# Nanobody substitutions at the surface of ribosomal protein bS16

The binder covers a patch of beta strands and adjoining loops on small ribosomal subunit protein bS16. Aromatic and aliphatic side chains form the middle of this patch, with charged residues around them.

Target sequence: MVKIRLTRGGAKKRPFYHIIVTDVRSARDGRNIERLGYYNPVAQGAEPRVVLDTARVDHWVGNGAQLTDKVRNLYREAKSQAAAA

Starting nanobody: EVQLLESGGGEVQPGGSLRLSCAASGFTSRYYLSSWYRQAPGKQREWVSTIYFGGNTDYAESVKGRFTISRDNAKNTLYLQMSSLRAEDTAVYYCARDDVLRRGGAYTIREVWGQGTLVTVKP

In silico complex, binder last:
């Protein structure tokens, strides 16, 4: 089973998330197959809040990958930003 | 064409220090993260450290307090300062960087790797 989910990076007080494709059937941590983007909830200035390769998300979803609720929301945000540009 | 080129590897005695460099060229995005990985003979590649867009850093537990990641944006160069080196730090060290491009409002992300630089800590 393949999921697209967030993993936390960054400093303890400055969260930063990777948006990744994982195989949840491997070890407890799951295996990281591909990185699709970033989510920076504390982004400032010109730094983007969401950077997501939505075409790769579409590819994985087309192959049966499931999105966590948070990733689905970020996907909608990224699509909205692309449409407004 | 985007490229990463590591340098600074070599032989060192236990307890010694080395500074690795990773020169970047061809990147046009200003929104990136950069990482160091290493691979010892016969082992899987292991994450070492990451520096994020805003400058915060993260380290594998095995290198905390001994290694420092940094970058110089003006020189487009990533560094890994290694100190208190041990035999188990012997490995080929790789830098990796996500190249993030924006075209027509959409993002494309491409992971770029260097060729590696060998660090040998003599027994």
């Amino acid at each position: 089973m393949v999921k697209i989910r967030l993993t936390r990076g960054g400093a303890k007080k400055r969260p930063f998330y990777h948006i990744i494709v994982t195989d949840v059937r491997s070890a407890r941590d799951g295996r990281n197959i591909e990185r699709l983007g970033y989510y920076n909830p504390v982004a400032q200035g010109a730094e983007p809040r969401v950077v997501l390769d939505t075409a790769r998300v579409d590819h994985w979803v087309g192959n049966g990958a499931q999105l966590t609720d948070k990733v689905r929301n970020l996907y909608r945000e990224a699509k909205s930003q692309a449409a407004a540009a | 064409e985007v490229q990463l080129l590591e340098s600074g590897g070599g032989e060192v005695q236990p307890g010694g220090s080395l500074r690795l460099s990773c020169a970047a060229s061809g990147f046009t995005s200003r929104y990136y993260l950069s990482s160091w990985y290493r691979q010892a003979p016969g082992k899987q590649r292991e994450w070492v450290s990451t520096i994020y867009f805003g400058g915060n850093t993260d380290y594998a537990e095995s290198v905390k307090g001994r290694f420092t990641i940094s970058r110089d944006n003006a020189k487009n160069t990533l560094y890994l300062q290694m100190s208190s080196l041990r035999a188990e730090d012997t490995a080929v060290y790789y830098c990796a960087r996500d190249d993030v491009l924006r075209r027509g409002g959409a993002y494309t992300i491409r992971e770029v790797w260097g060729q590696g630089t060998l660090v040998t800590v003599k027994p």

All structures and binding outcomes here are computational predictions, and none comes from an experiment. Residues are numbered sequentially along each chain, not by an antibody scheme. Each trial makes two substitutions in the parent, the best binder so far. Target residues are labeled as such; all others belong to the binder.

## L33D and D58Y

L33 in CDR1 rests against target F16 and Y38, while D58 in CDR2 grazes target G10. What happens with aspartate at 33 and tyrosine at 58?

The pair scores below the parent and is dropped. No reliable pose emerges, but burying a charge against aromatic rings is a plausible cost.

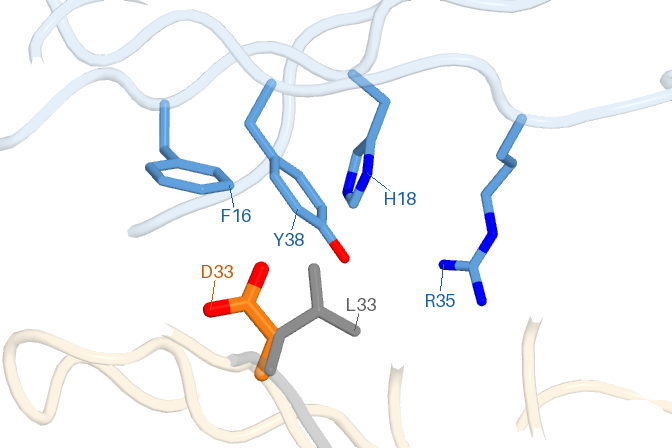
L33D laid onto the parent's pose, with the old side chain gray, the new one orange and target F16, H18, R35 and Y38 blue. Throughout, dashed lines are the polar contacts of just the one model drawn; only those that persist from model to model count as bonds in the text.

## N56P and D98E

N56 in CDR2 touches target R14. D98 in CDR3 forms a salt bridge with target R35 and a hydrogen bond with target Y38. How do proline and glutamate fare?

The calculation disfavors them, so the parent stays. The binder cannot be placed confidently; proline may distort CDR2, or glutamate may reach too far.

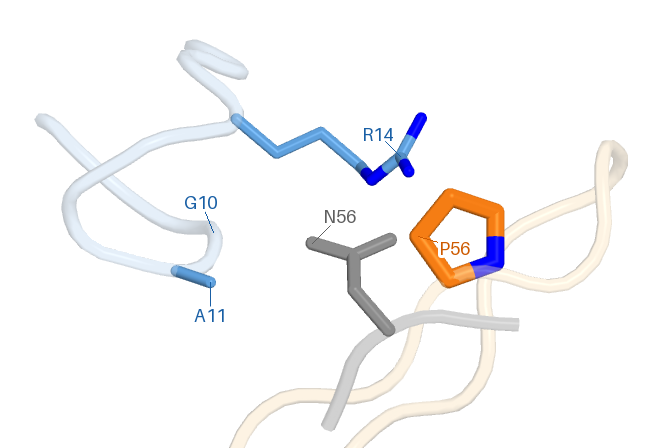
N56P beside target G10, A11 and R14.

## Y52M and D98R

Y52 in CDR2 lies against target G9, G10, F16 and H18, hydrogen-bonding to the G10 backbone. What if it becomes methionine while D98, the partner of target R35, becomes arginine?

The variant is predicted to bind worse and is set aside. Its pose is uncertain, though losing a ring and bringing positive charges together could each hurt.

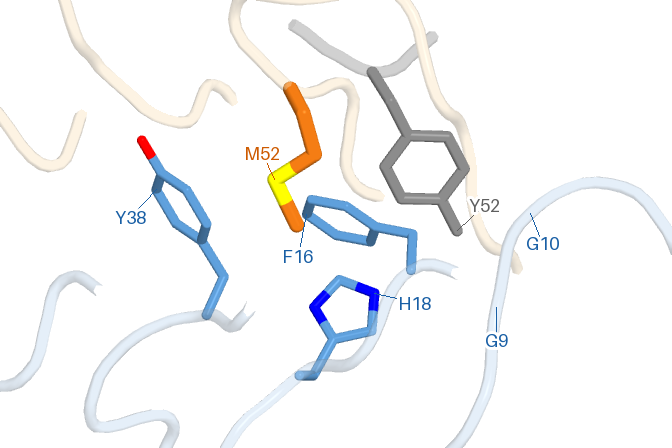
Y52M beside target G9, G10, F16 and H18.

## D98S and I109V

D98 bonds to target R35 and Y38, and I109 in CDR3 touches target G37 and V51. What does shrinking both do?

The result is about level, and the parent stays. S98 loses the salt bridge but still hydrogen-bonds to target Y38, which V109 now touches. The charge at 98 therefore seems dispensable here.

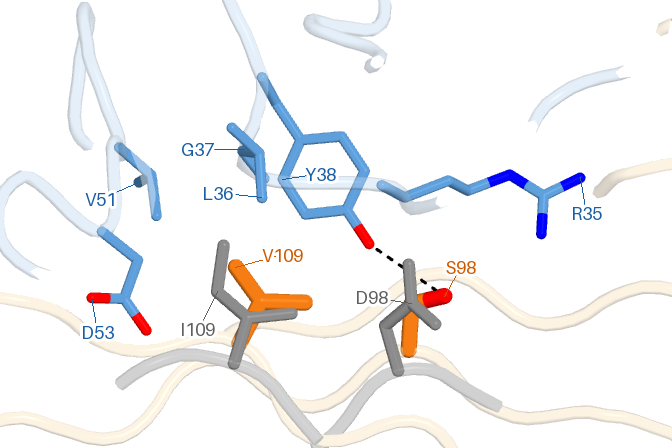
D98S and I109V near target R35, G37, Y38 and V51.

## F53D and Y107F

F53 in CDR2 touches target E47, and Y107 in CDR3 sits on target V51. What follows from aspartate at 53 and phenylalanine at 107?

The pair is predicted to be tolerated, with no gain, and is not kept. Position 53 loses steady contact, while F107 still meets target V51, suggesting that the hydroxyl is optional. Y31 loses its packing, but Y32 reaches target Y38, P48 and V51, perhaps compensating.

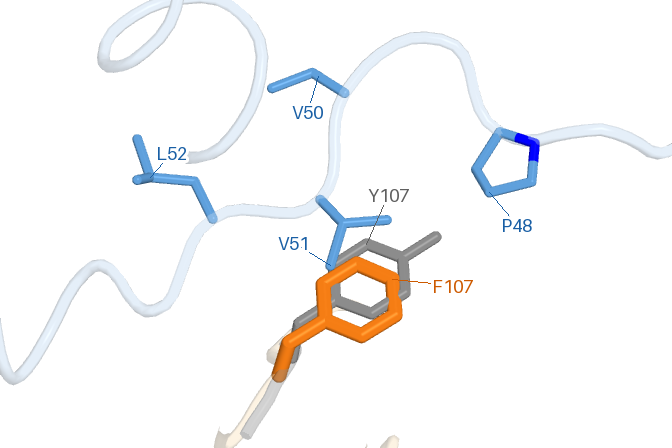
Y107F beside target P48, V50, V51 and L52.

## L33V and F53W

L33 contacts target F16 and Y38, and F53 contacts target E47. How does a smaller side chain at 33 combine with a larger one at 53?

This variant scores far above the parent and replaces it. W53 spreads across target F16, Y38, E47, P48 and V51, while V33 retains target Y38. The broad indole probably covers the hydrophobic patch better, and valine may make room, although their contributions cannot be separated.

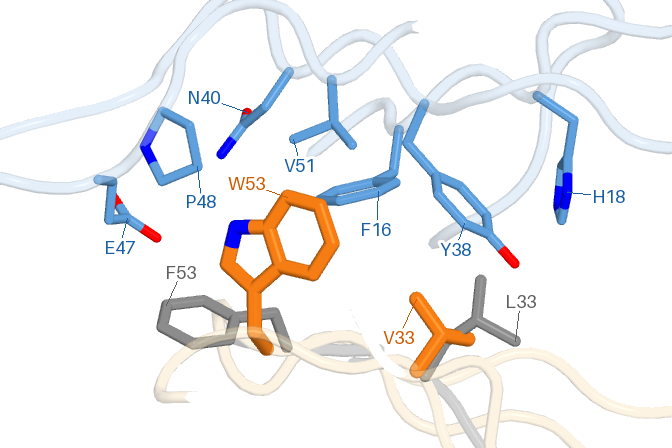
L33V and F53W among target F16, Y38, E47, P48 and V51.

## Y31L and Y107L

Y31 in CDR1 hydrogen-bonds to the backbone of target A46 and leans on target E47 and P48. Y107 covers target V51. What if both become leucine?

The change is predicted to weaken binding greatly and is dropped. With no dependable pose, contacts cannot show which ring is missed.

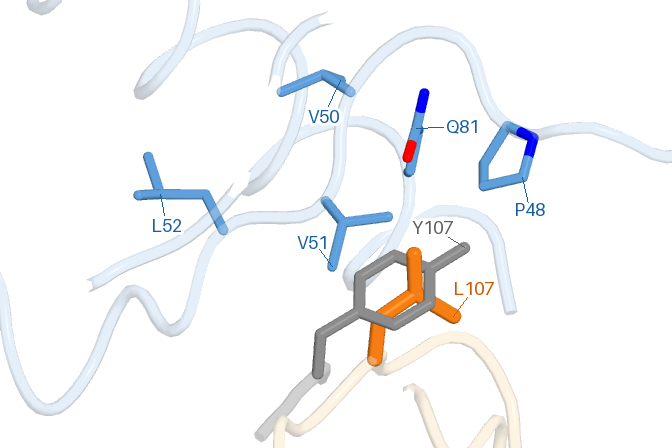
Y107L near target P48, V51 and Q81.

## N56D and E111F

N56 touches target R14 and hydrogen-bonds to its backbone, while E111 in CDR3 pairs with target R35. What comes of adding an acid at 56 and removing one at 111?

The variant scores below the parent, which stays. D56 trades its backbone bond for a salt bridge with target R14, and F111 merely rests against target R35. The new ion pair apparently does not repay the lost polar contacts.

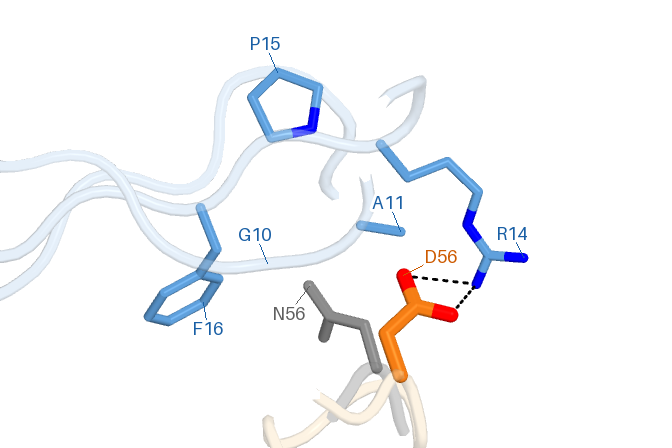
N56D beside target A11, R14 and P15.

## N56M and R102K

N56 bonds to the backbone of target R14, and R102 in CDR3 only brushes target A85. How do methionine and lysine compare?

They are strongly disfavored by the calculation and discarded. M56 touches target G10, A11 and R14 without the hydrogen bond, and K102 has no stable partner. V100 and I109 also lose packing. The missing bond may matter, but neither substitution is tested alone.

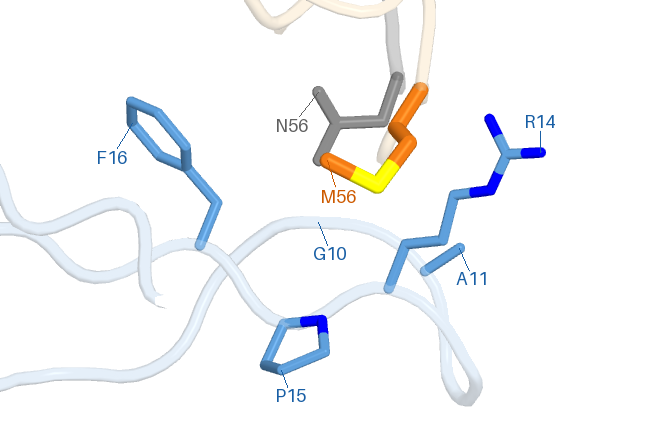
N56M beside target G10, A11 and R14.

## Y31L and I109M

Y31 holds the target loop from A46 to P48, and I109 now lies on target G37 and Y38. What do leucine and methionine change?

Predicted binding hardly moves, so the parent remains. L31 keeps only target P48, while M109 adds target L36. Either the tyrosine's hydrogen bond is worth little, or the added packing offsets its loss.

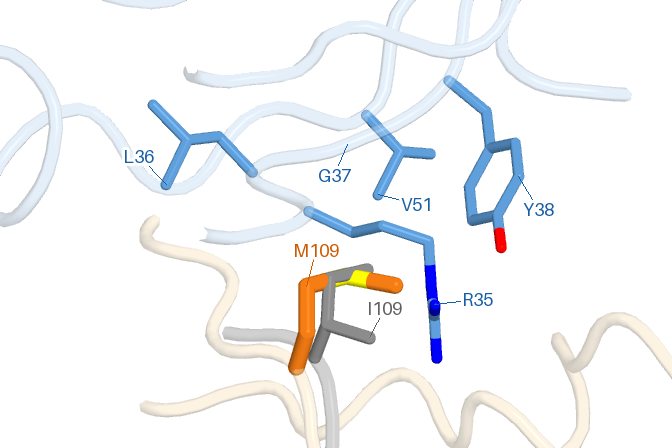
I109M along target L36, G37 and Y38.

## Y31R and E111K

Y31 meets target A46, E47 and P48, and E111 forms a salt bridge with target R35. What if both positions turn positive?

This design is predicted to bind worse and is dropped. R31 touches only target P48, and W53 loses target E47 and P48. K111 sits close to target R35, making repulsion a likely contributor.

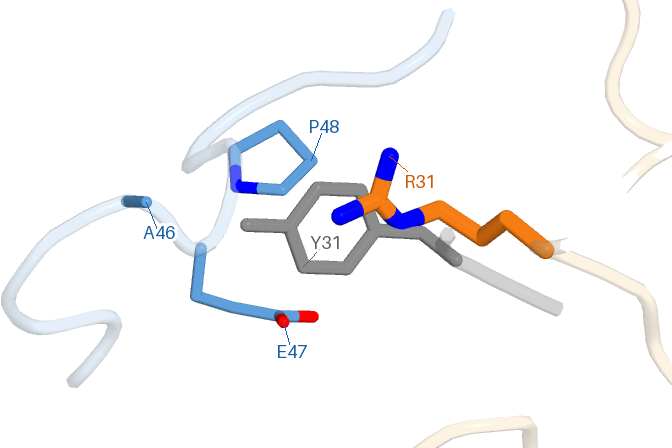
Y31R beside target A46, E47 and P48.

## Y31L and G105Q

Y31 bonds to the backbone of target A46, while G105 in CDR3 skims target A82 and A85. How does leucine fare alongside glutamine?

The variant roughly ties the parent and is not adopted. L31 again keeps only target P48, and Q105 hydrogen-bonds to the backbone of target A82 and A85. Since Y31L is tolerated in two pairings, its earlier large loss probably reflects Y107L or that particular combination.

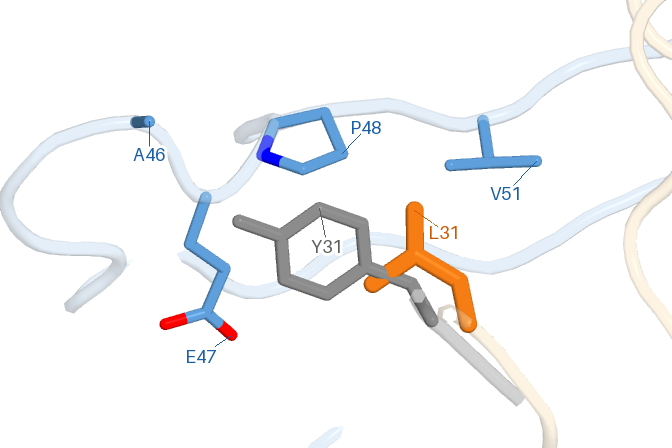
Y31L near target A46, E47, P48 and V51.

## V33I and Y107H

V33 touches target Y38, and Y107 touches target V51. What is the effect of isoleucine and histidine?

The calculation disfavors the pair, leaving the parent in place. Both contacts persist and I33 adds target F16, so contacts offer little explanation. Histidine may be too polar for its valine partner, or isoleucine may crowd W53.

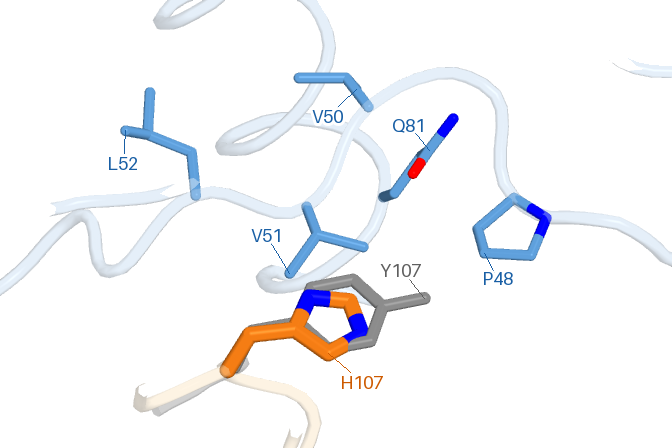
Y107H near target P48, V50, V51 and L52.

## Y31I and G54W

Y31 lies along target A46 to P48, and G54 in CDR2 scarcely reaches target R14 and E47. What happens with isoleucine at 31 and tryptophan at 54?

The combination is predicted to be damaging and is not kept. I31 retains only target P48. W54 meets target R14 and F16, but W53 loses target E47 and V51, suggesting that the added bulk displaces its neighbor.

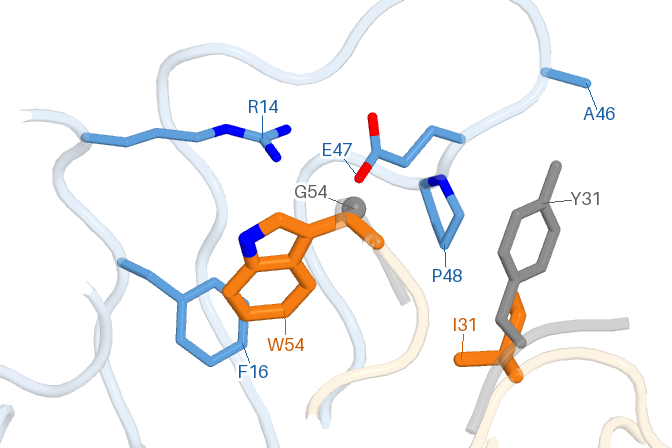
Y31I and G54W with target R14, F16, E47 and P48.

## G54N and A106L

G54 makes only glancing contact with target R14 and E47, as A106 in CDR3 does with target A82. How do asparagine and leucine perform?

They are predicted to strengthen binding, and this variant becomes the parent. N54 settles against target F16, while L106 only grazes target T54 and A82. D98 also gains packing against target R35. Asparagine may fill a small gap, though the credit belongs to the pair.

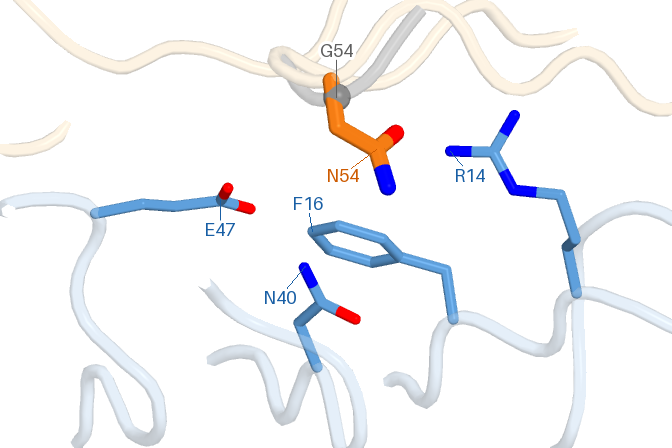
G54N among target R14, F16, N40 and E47.

## Y52L and W53Y

Y52 touches target G9, F16 and H18, and W53 spans target F16, Y38, E47 and V51. They hydrogen-bond to target H18 and E47, respectively. What if they become leucine and tyrosine?

The variant falls far below the parent and is dropped. The leucine contacts target F16, Y38 and N40, while the tyrosine sits on target E47, P48 and V51, bonding to the P48 backbone. Losing aromatic cover over the target's rings is a likely cost.

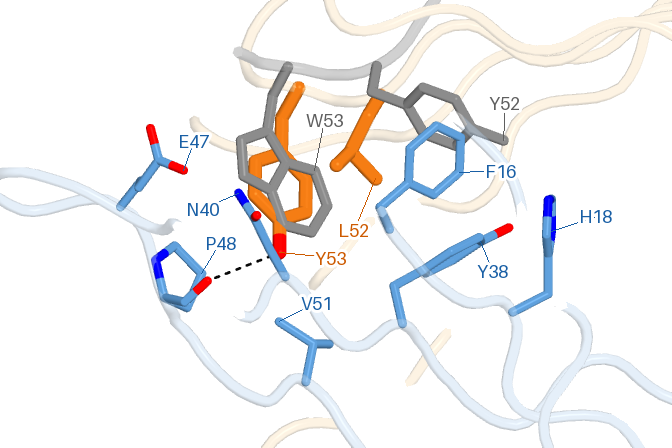
Y52L and W53Y among target F16, H18, Y38, E47 and P48.

## W53F and L106P

W53 covers the hydrophobic patch and hydrogen-bonds to target E47, while L106 brushes target T54 and A82. What do phenylalanine and proline do?

Predicted binding is much weaker, so the parent stands. F53 touches the same residues but cannot form the hydrogen bond, and P106 rests on target A82. The smaller ring, the lost bond or a constrained CDR3 could be responsible.

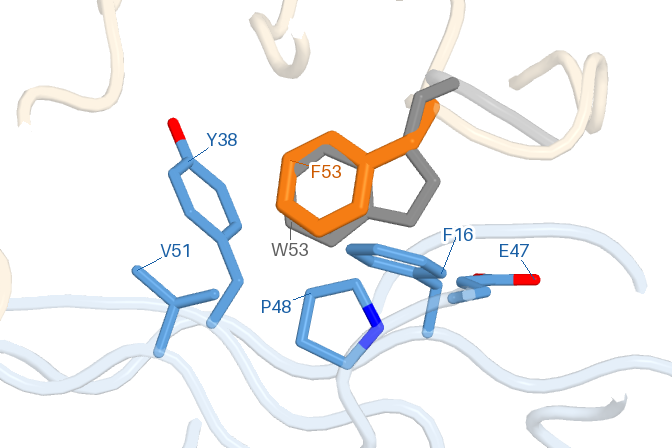
W53F among target F16, Y38, E47 and V51.

## D98N and I109P

D98 engages target R35 and Y38, and I109 lies on target G37. How do asparagine and proline compare?

The calculation strongly disfavors them, and they are discarded. N98 keeps target Y38 but loses the salt bridge, P109 shifts to target V51, L52 and D53, and W53 loses target Y38 and V51. Because removing the charge was tolerated with D98S, proline reshaping CDR3 is the likelier cause.

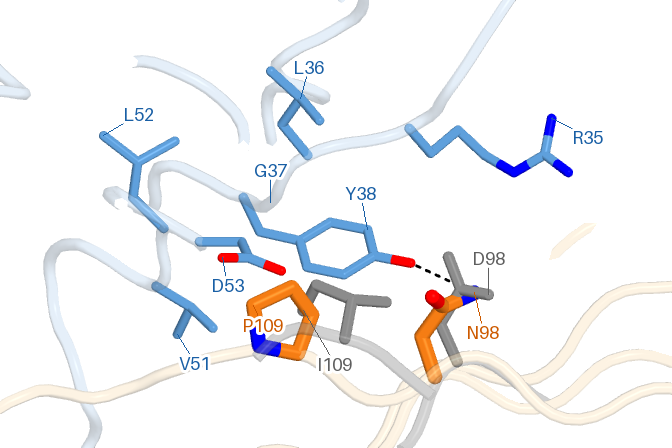
D98N and I109P near target R35, Y38, V51 and D53.

## The design with L33V, F53W, G54N and A106L

The best design carries these four substitutions and scores far above the start, with moderate confidence in its predicted interface.

Final sequence: EVQLLESGGGEVQPGGSLRLSCAASGFTSRYYVSSWYRQAPGKQREWVSTIYWNGNTDYAESVKGRFTISRDNAKNTLYLQMSSLRAEDTAVYYCARDDVLRRGGLYTIREVWGQGTLVTVKP

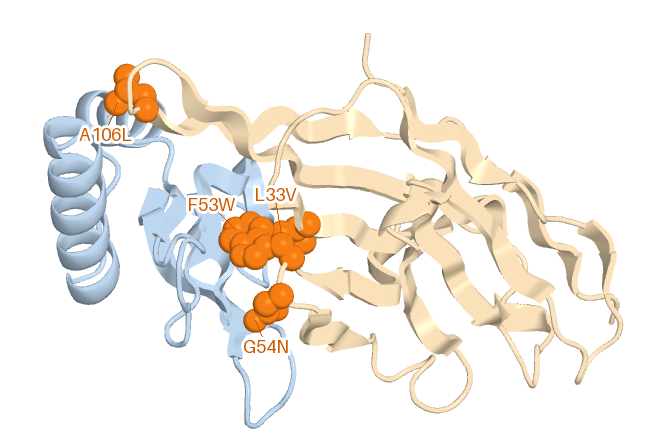
The final complex, with the target pale blue, the binder pale orange and side chains that differ from the start as orange spheres.

## What this target wants from a binder

The predictions favor aromatic cover over target F16, H18, Y38 and V51, supplied by Y52, W53 and a tyrosine or phenylalanine at 107. Nearby, they favor a compact valine at 33 and a modest asparagine at 54, the latter tested together with leucine at 106. Around this center, they favor N56 bonding to the backbone of target R14, an acid at 111 facing target R35, and a small hydrogen-bonding residue at 98 for target Y38.

Position 31 can accept leucine and position 109 valine or methionine, depending on the accompanying change. The predictions disfavor variants with a charge at 33, positive residues facing target R35, great bulk at 54, nonaromatic residues at 52 or 107, or proline at 56, 106 or 109. Because every substitution comes in a pair, these preferences for single positions remain inferences.